Scientist: We have a nanobody designed against a target known simply as a secreted protein, possibly just one domain of it.

The target sequence: MKTHLAAAVGSAALTAGALLGAPAAGAQTAAYPTTPFDVTYGASYVRGTLTWYNRSVGVDATLRAVGCRRAWFGAYGASGNQLGAVSTSPKCDTTYKFKVPIPADAPGGAAYVIVCLDDGNANPLKCGRYNRP

The starting nanobody: QVQLVESGGGLVQAGDSLRLSCAASGRTIDTYILGWFRQAPGKERERVASIFWPMGKIDYADSVKGRFTISRDNAKRTLYLQMNTLKPEDTAVYYCAAMEGDTPLYWGQGTQVTVSS

Predicted starting complex, target first:
């Protein structure tokens, strides 16, 4: 099972060193849409915000693990092809705040993201689908 | 609203193959763990196969490993069970289920599979 955590290097390559022309600063940071998400299973949850970049999806979220849980994220093209995936390591009986990019390096980026709350053995307990706005 | 509709059951001879389909309403295929269960006469319903999409983890009951294959088609919103090398003991009503964790929450109406010797 492959797992990626935000604690390593948090920068998404596709957030993209946006070079602004003179003097039109700042407008591009307001252009990326966001989607709130909440996947809850009993007292455990993963909640946060997806930010829809051109070639990635930024995740800013909190995992509440009652028992052992991990958060898993997959980005998909419109045809249902997986573009990339990332997860936390398992966390047990704790609250864990994190930021990670989901790779989505295809023209048009991700059409949707699946968020899953898994048990400590990477078996999904509950999932949700979130479409690009 | 979750709706699951099985099809593809029938009467076949031992050794034959059969493919079951489960049409899933709306976002069911995207938001639930999906599985096939079966119930033989006088027995409790048992899990046959499940798919932990989107991570692609698939689990089979020991009695069907190597003979049955679960799969899904997202575009058609359909779950499949390919059943090869069928045996009389595979005779049962087969049900599609949508689950949270390992707990079935929603069931289809079932499709009969009968395997004669």

How does the starting design sit?

Colleague: Every structure and outcome here is a computed prediction, with no experimental confirmation. Numbering runs sequentially along each chain, without an antibody scheme.

In the binder's CDR1, D30 forms a salt bridge with target R129, while R27 puts a like charge near that same arginine. Binder T31 rests on target G128, and I33 on target P124 and L125. In CDR2, F52, P54 and M55 together cover target W72, I114, D118 and P124, and K57 hydrogen-bonds to target N123. In CDR3, E100 forms a salt bridge with target K126, and G101 shares a backbone-to-backbone hydrogen bond with target L125.

Scientist: What does D30E in CDR1 do?

Colleague: It ranks far better and becomes the current lead. Glutamate keeps the salt bridge with target R129, though it does not lie against that residue as aspartate does. Binder R27 is also no longer close to R129. The extra methylene may let the charges pair at a spacing that eases repulsion between the arginines.

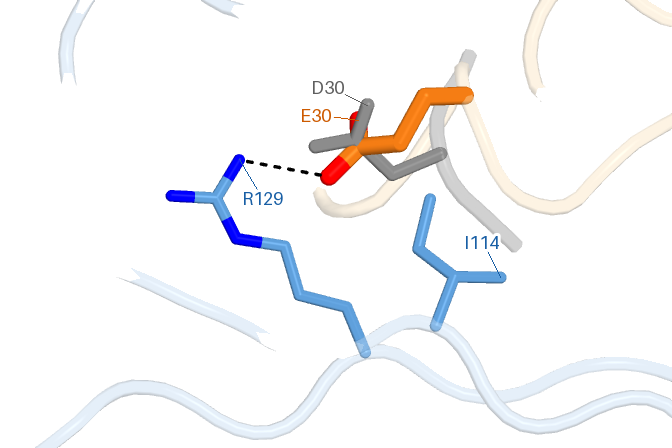
D30E with target I114 and R129, showing the old side chain in gray, the new one in orange and target residues in blue. The close-ups each come from a single predicted structure, whose polar contacts are dashed; a bond that most other predictions lack is treated as absent in the text.

Scientist: And T31S/G101E, in CDR1 and CDR3?

Colleague: That candidate ranks far worse. In the current lead, T31 lies against target C127, G128 and R129, and G101 bonds to the backbone of target L125. The candidate cannot be placed reliably, so its contacts are unknown. Losing threonine's methyl group or glycine's backbone freedom could each be responsible.

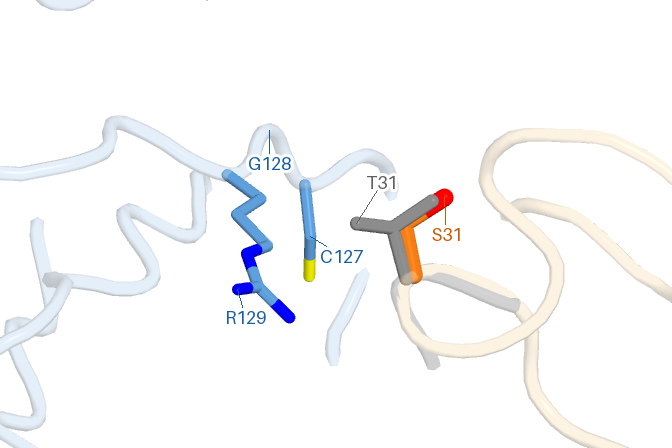
T31S, laid onto the earlier design's pose, with target C127, G128 and R129.

Scientist: How about M55Q/G101M, in CDR2 and CDR3?

Colleague: Far worse than the current lead, with no dependable pose. M55 sits against target W72, C116 and P124, a nonpolar patch that probably suits a thioether more than an amide. But the glycine bonded to target L125 changes too, so the effects cannot be separated.

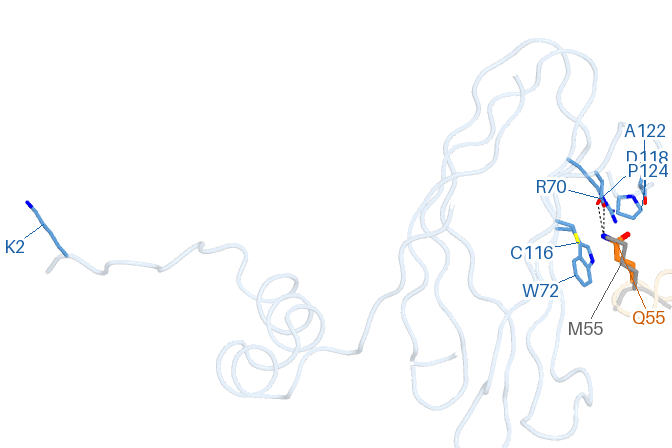
M55Q with target residues including R70, W72, C116, D118 and P124.

Scientist: What happens with I29F in CDR1?

Colleague: It ranks far worse. I29 has no consistent contact with the target, yet with phenylalanine the binder's placement becomes uncertain. Contacts don't explain this, though the larger ring might disturb the loop's shape.

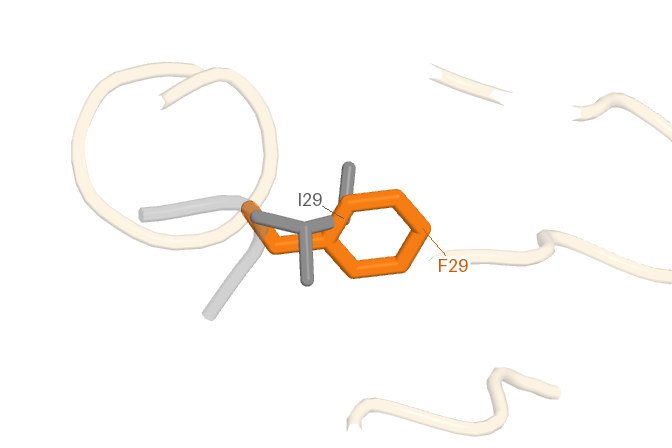
I29F, with no target residue near enough to draw.

Scientist: And P54V/G56E, both in CDR2?

Colleague: The pair ranks far worse. P54 touches target I114, and its backbone hydrogen-bonds to target Y76 and Q82, while G56 makes no regular contact. No trustworthy pose emerges for the candidate. Proline restricts a backbone and glycine permits unusual turns, so either replacement could reshape the loop.

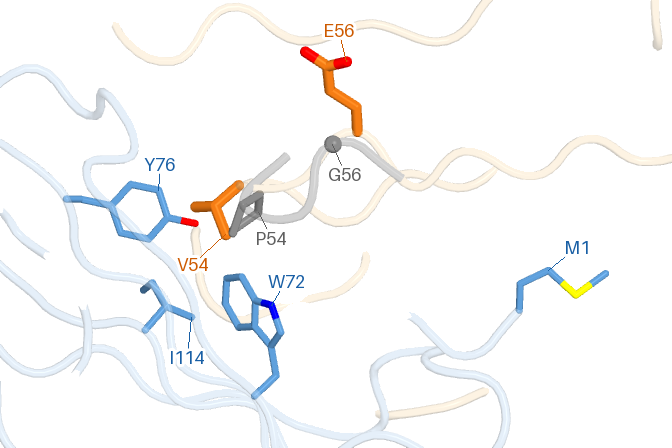
P54V/G56E with target M1, W72, Y76 and I114.

Scientist: How does L105F in CDR3 fare?

Colleague: Far worse, so the current lead still carries only D30E. L105 does not consistently touch the target, and the candidate's position is unresolved, so the contacts offer no explanation.

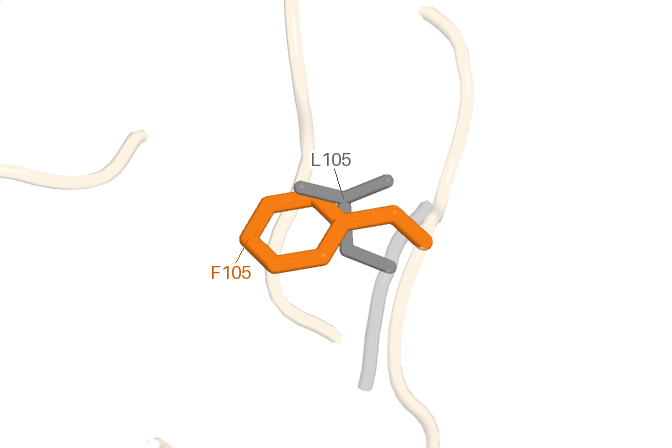
L105F, with no target residue within drawing distance.

Scientist: What about E100D, also in CDR3?

Colleague: This ranks far worse. In the current lead, E100 lies against target K126, without the starting salt bridge. Aspartate keeps the charge but yields no reliable pose, suggesting that side-chain length matters, whether for reach or for loop shape.

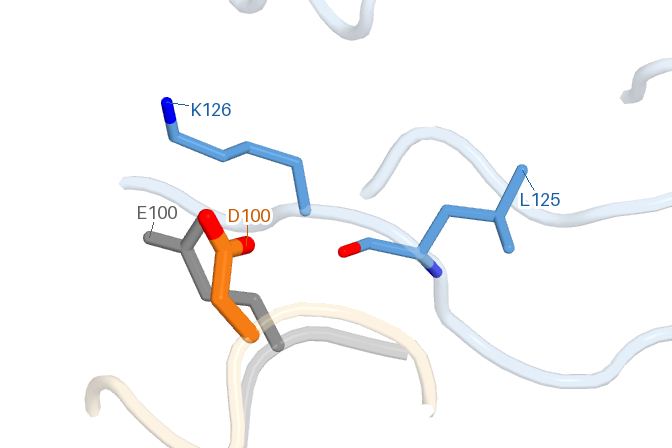
E100D with target L125 and K126.

Scientist: And K57D in CDR2?

Colleague: The ranking is far worse. K57 rests against target N123 and hydrogen-bonds to it, whereas the candidate has no clear placement. Aspartate is shorter, oppositely charged and normally unable to donate a side-chain hydrogen bond, any of which could matter.

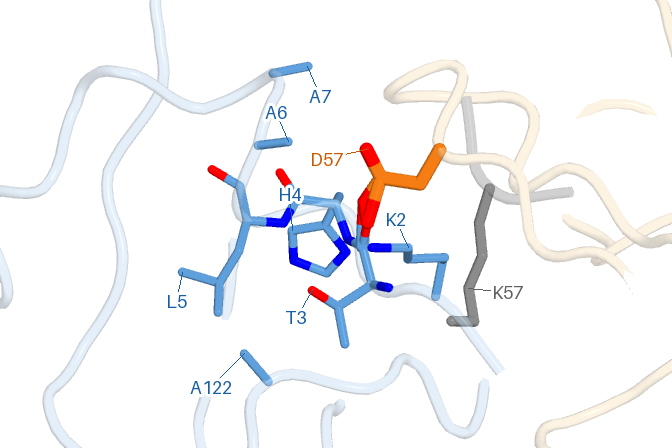
K57D with target K2 through A7 and A122.

Scientist: What does F52L in CDR2 give?

Colleague: A candidate that ranks far worse. The F52 ring covers target C116, P124 and C127, and with leucine the pose becomes doubtful. Both residues are hydrophobic, so this patch may favor the broad, flat face of a ring.

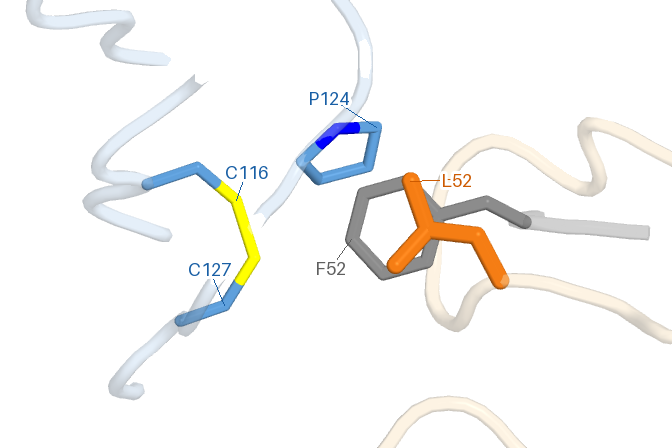
F52L with target C116, P124 and C127.

Scientist: How about P54Y alone?

Colleague: It too ranks far worse, and tyrosine's contacts cannot be assigned with confidence. As with the valine candidate, one plausible reading is that proline shapes the backbone for its bonds to target Y76 and Q82 while fitting compactly against target I114.

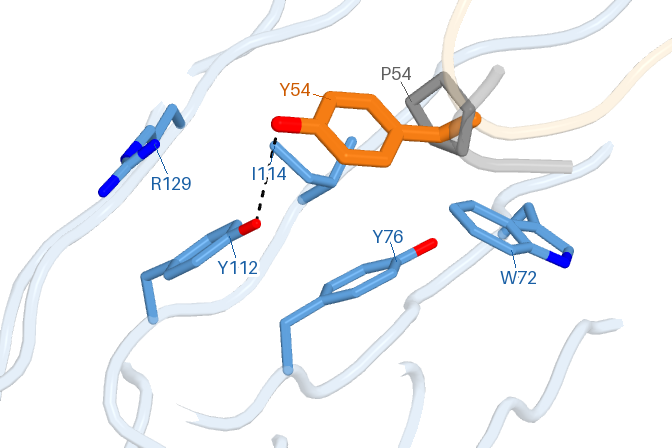
P54Y with target W72, Y76, Y112, I114 and R129.

Scientist: And M55I?

Colleague: Far worse than the current lead. Methionine's fit against target W72, C116 and P124 gives way to an uncertain pose. Isoleucine is nonpolar but branched, while the earlier glutamine is flexible but polar. The site may need reach, flexibility and nonpolar character together.

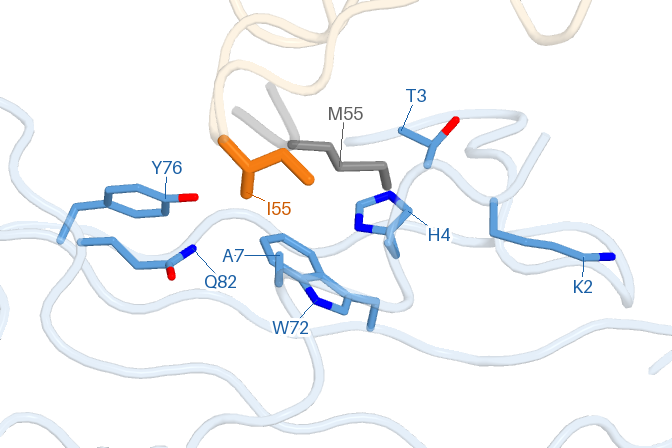
M55I with target residues including K2, H4, W72, Y76 and Q82.

Scientist: What happens with G56N in CDR2?

Colleague: It ranks better, making D30E/G56N the current lead. Neither glycine nor asparagine holds a contact with the target, so the gain may come indirectly, through the loop. It also shows that glycine is dispensable here, although that does not clear the earlier G56E.

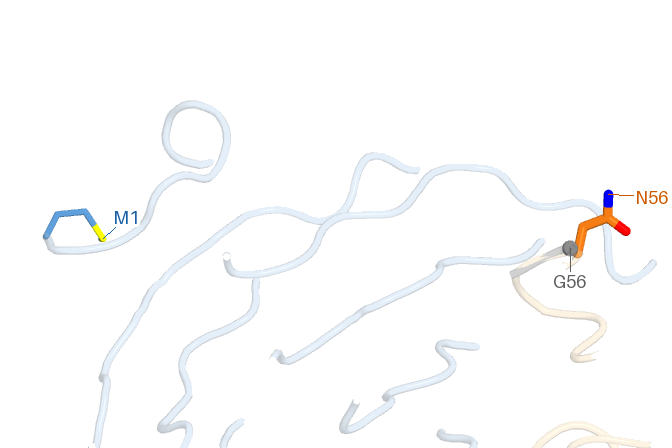
G56N with target M1.

Scientist: How does L105F fare on this background?

Colleague: Again it ranks far worse, and leucine stays. Neither side chain makes a lasting target contact. The same result on both backgrounds suggests that the ring fits poorly within the binder, but the contacts cannot confirm that.

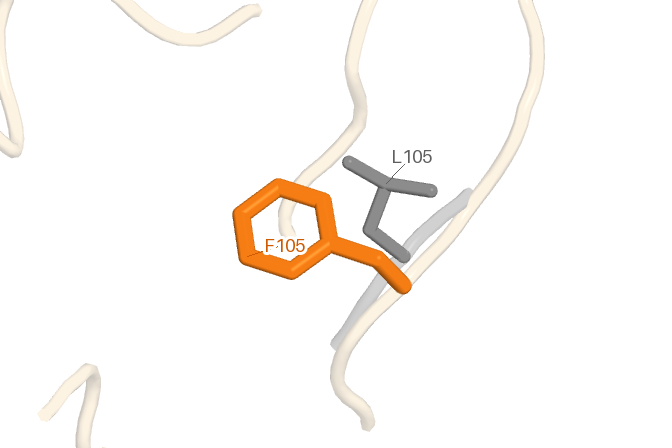
L105F, with no target residue close enough to show.

Scientist: And K57R/G101D?

Colleague: Together they rank far worse. In the current lead, K57 touches target N123 and G101 keeps its backbone bond to target L125. The candidate has no credible pose. Each candidate replacing G101 fares badly, consistent with little room for a side chain there, but each also carries another change.

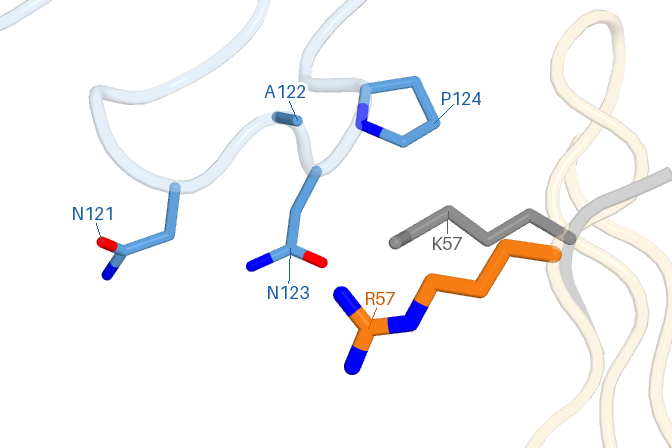
K57R, laid onto the earlier design's pose, with target N121, A122, N123 and P124.

Scientist: What about I33F in CDR1?

Colleague: That one ranks far worse. I33 leans on target P124, while the phenylalanine cannot be located with confidence. Binder F52 and M55 also gather around that proline, so another ring may crowd the site.

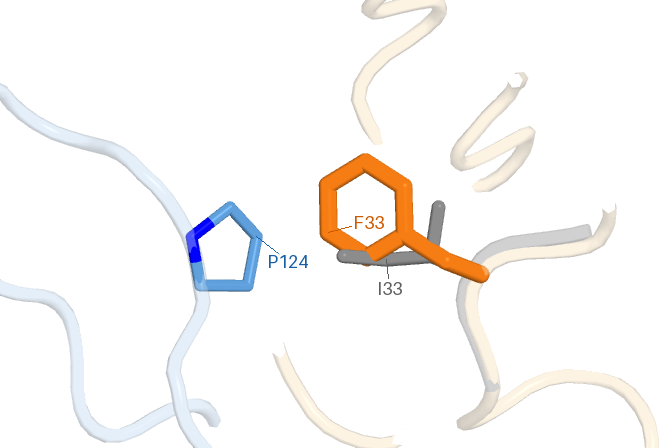
I33F with target P124.

Scientist: And Y32F/M99R, in CDR1 and CDR3?

Colleague: The pair ranks better, and both changes join the current lead. One removes a hydroxyl and the other adds a positive charge, but neither position steadily touches the target before or after. The contacts leave the gain unexplained, and neither change can take the credit alone.

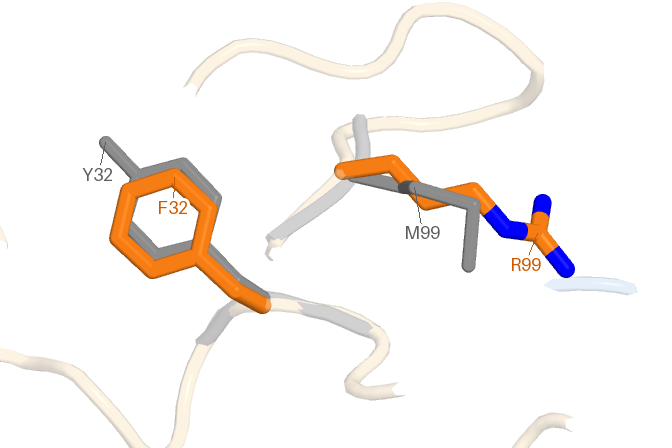
Y32F/M99R, with no target residue near enough to appear.

Scientist: What does E30D/T31I in CDR1 do?

Colleague: It ranks far worse and is not kept. In the current lead, E30 lies against target I114 and R129, with a salt bridge to the latter, and T31 meets target C127, G128 and R129. Neither replacement holds a contact, and binder G101 loses its bond to target L125. Instead, binder W53 meets target I114, and binder N74 hydrogen-bonds to the backbone of target G80, suggesting a shifted pose. This fits the earlier preference for glutamate, though the bulkier isoleucine may contribute.

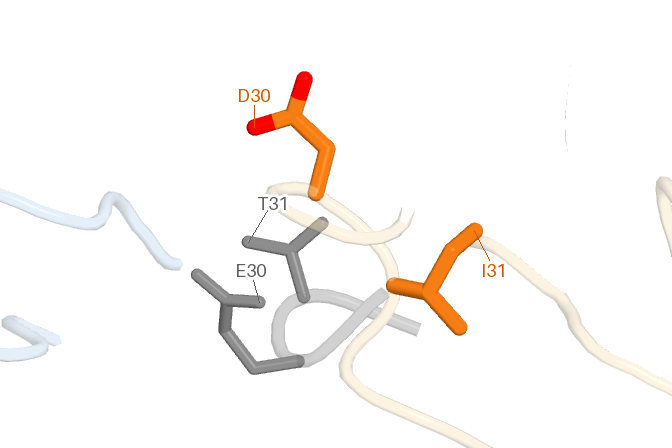
E30D/T31I, with the old binder laid onto the new pose and no target residue close enough to draw.

Scientist: Which design is best overall?

Colleague: The one carrying D30E/Y32F/G56N/M99R. It ranks far better than the start, and its predicted interface is moderately confident.

Its sequence: QVQLVESGGGLVQAGDSLRLSCAASGRTIETFILGWFRQAPGKERERVASIFWPMNKIDYADSVKGRFTISRDNAKRTLYLQMNTLKPEDTAVYYCAAREGDTPLYWGQGTQVTVSS

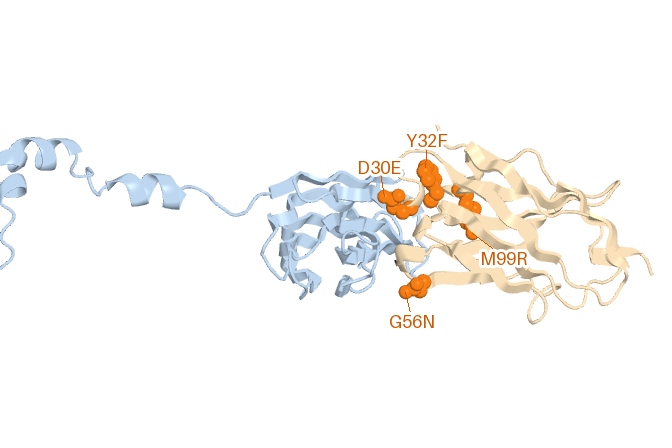
The whole final complex, with the target pale blue, the binder pale orange and side chains that differ from the start as orange spheres.

Scientist: So what does this target want from a binder?

Colleague: The predictions favor a long acidic side chain at binder position 30, pairing with target R129, and probably keeping binder R27 away from that arginine. Beside it, the small T31 lies along target C127 to R129.

They also favor particular shapes over the target's nonpolar surface: I33 against target P124, an aromatic F52 over target C116, P124 and C127, and a flexible M55 across target W72, C116 and P124. Binder W53 meets target Y76, and the compact P54 touches target W72 and I114 while its backbone bonds to target Y76 and Q82.

Among the polar contacts, the favored design keeps a long hydrogen-bond donor, K57, for target N123, the full length of E100 for target K126, and G101 for backbone pairing with target L125. The evidence for T31 and G101 comes only from paired changes. Binder N56 and the F32/R99 pair are favored without steady target contact.

The predictions argue against aspartate at binder positions 30, 57 or 100, phenylalanine at 29, 33 or 105, and replacing P54. Even F52L and M55I rank far worse, so matching this target appears to depend on side-chain length and shape as well as chemical class.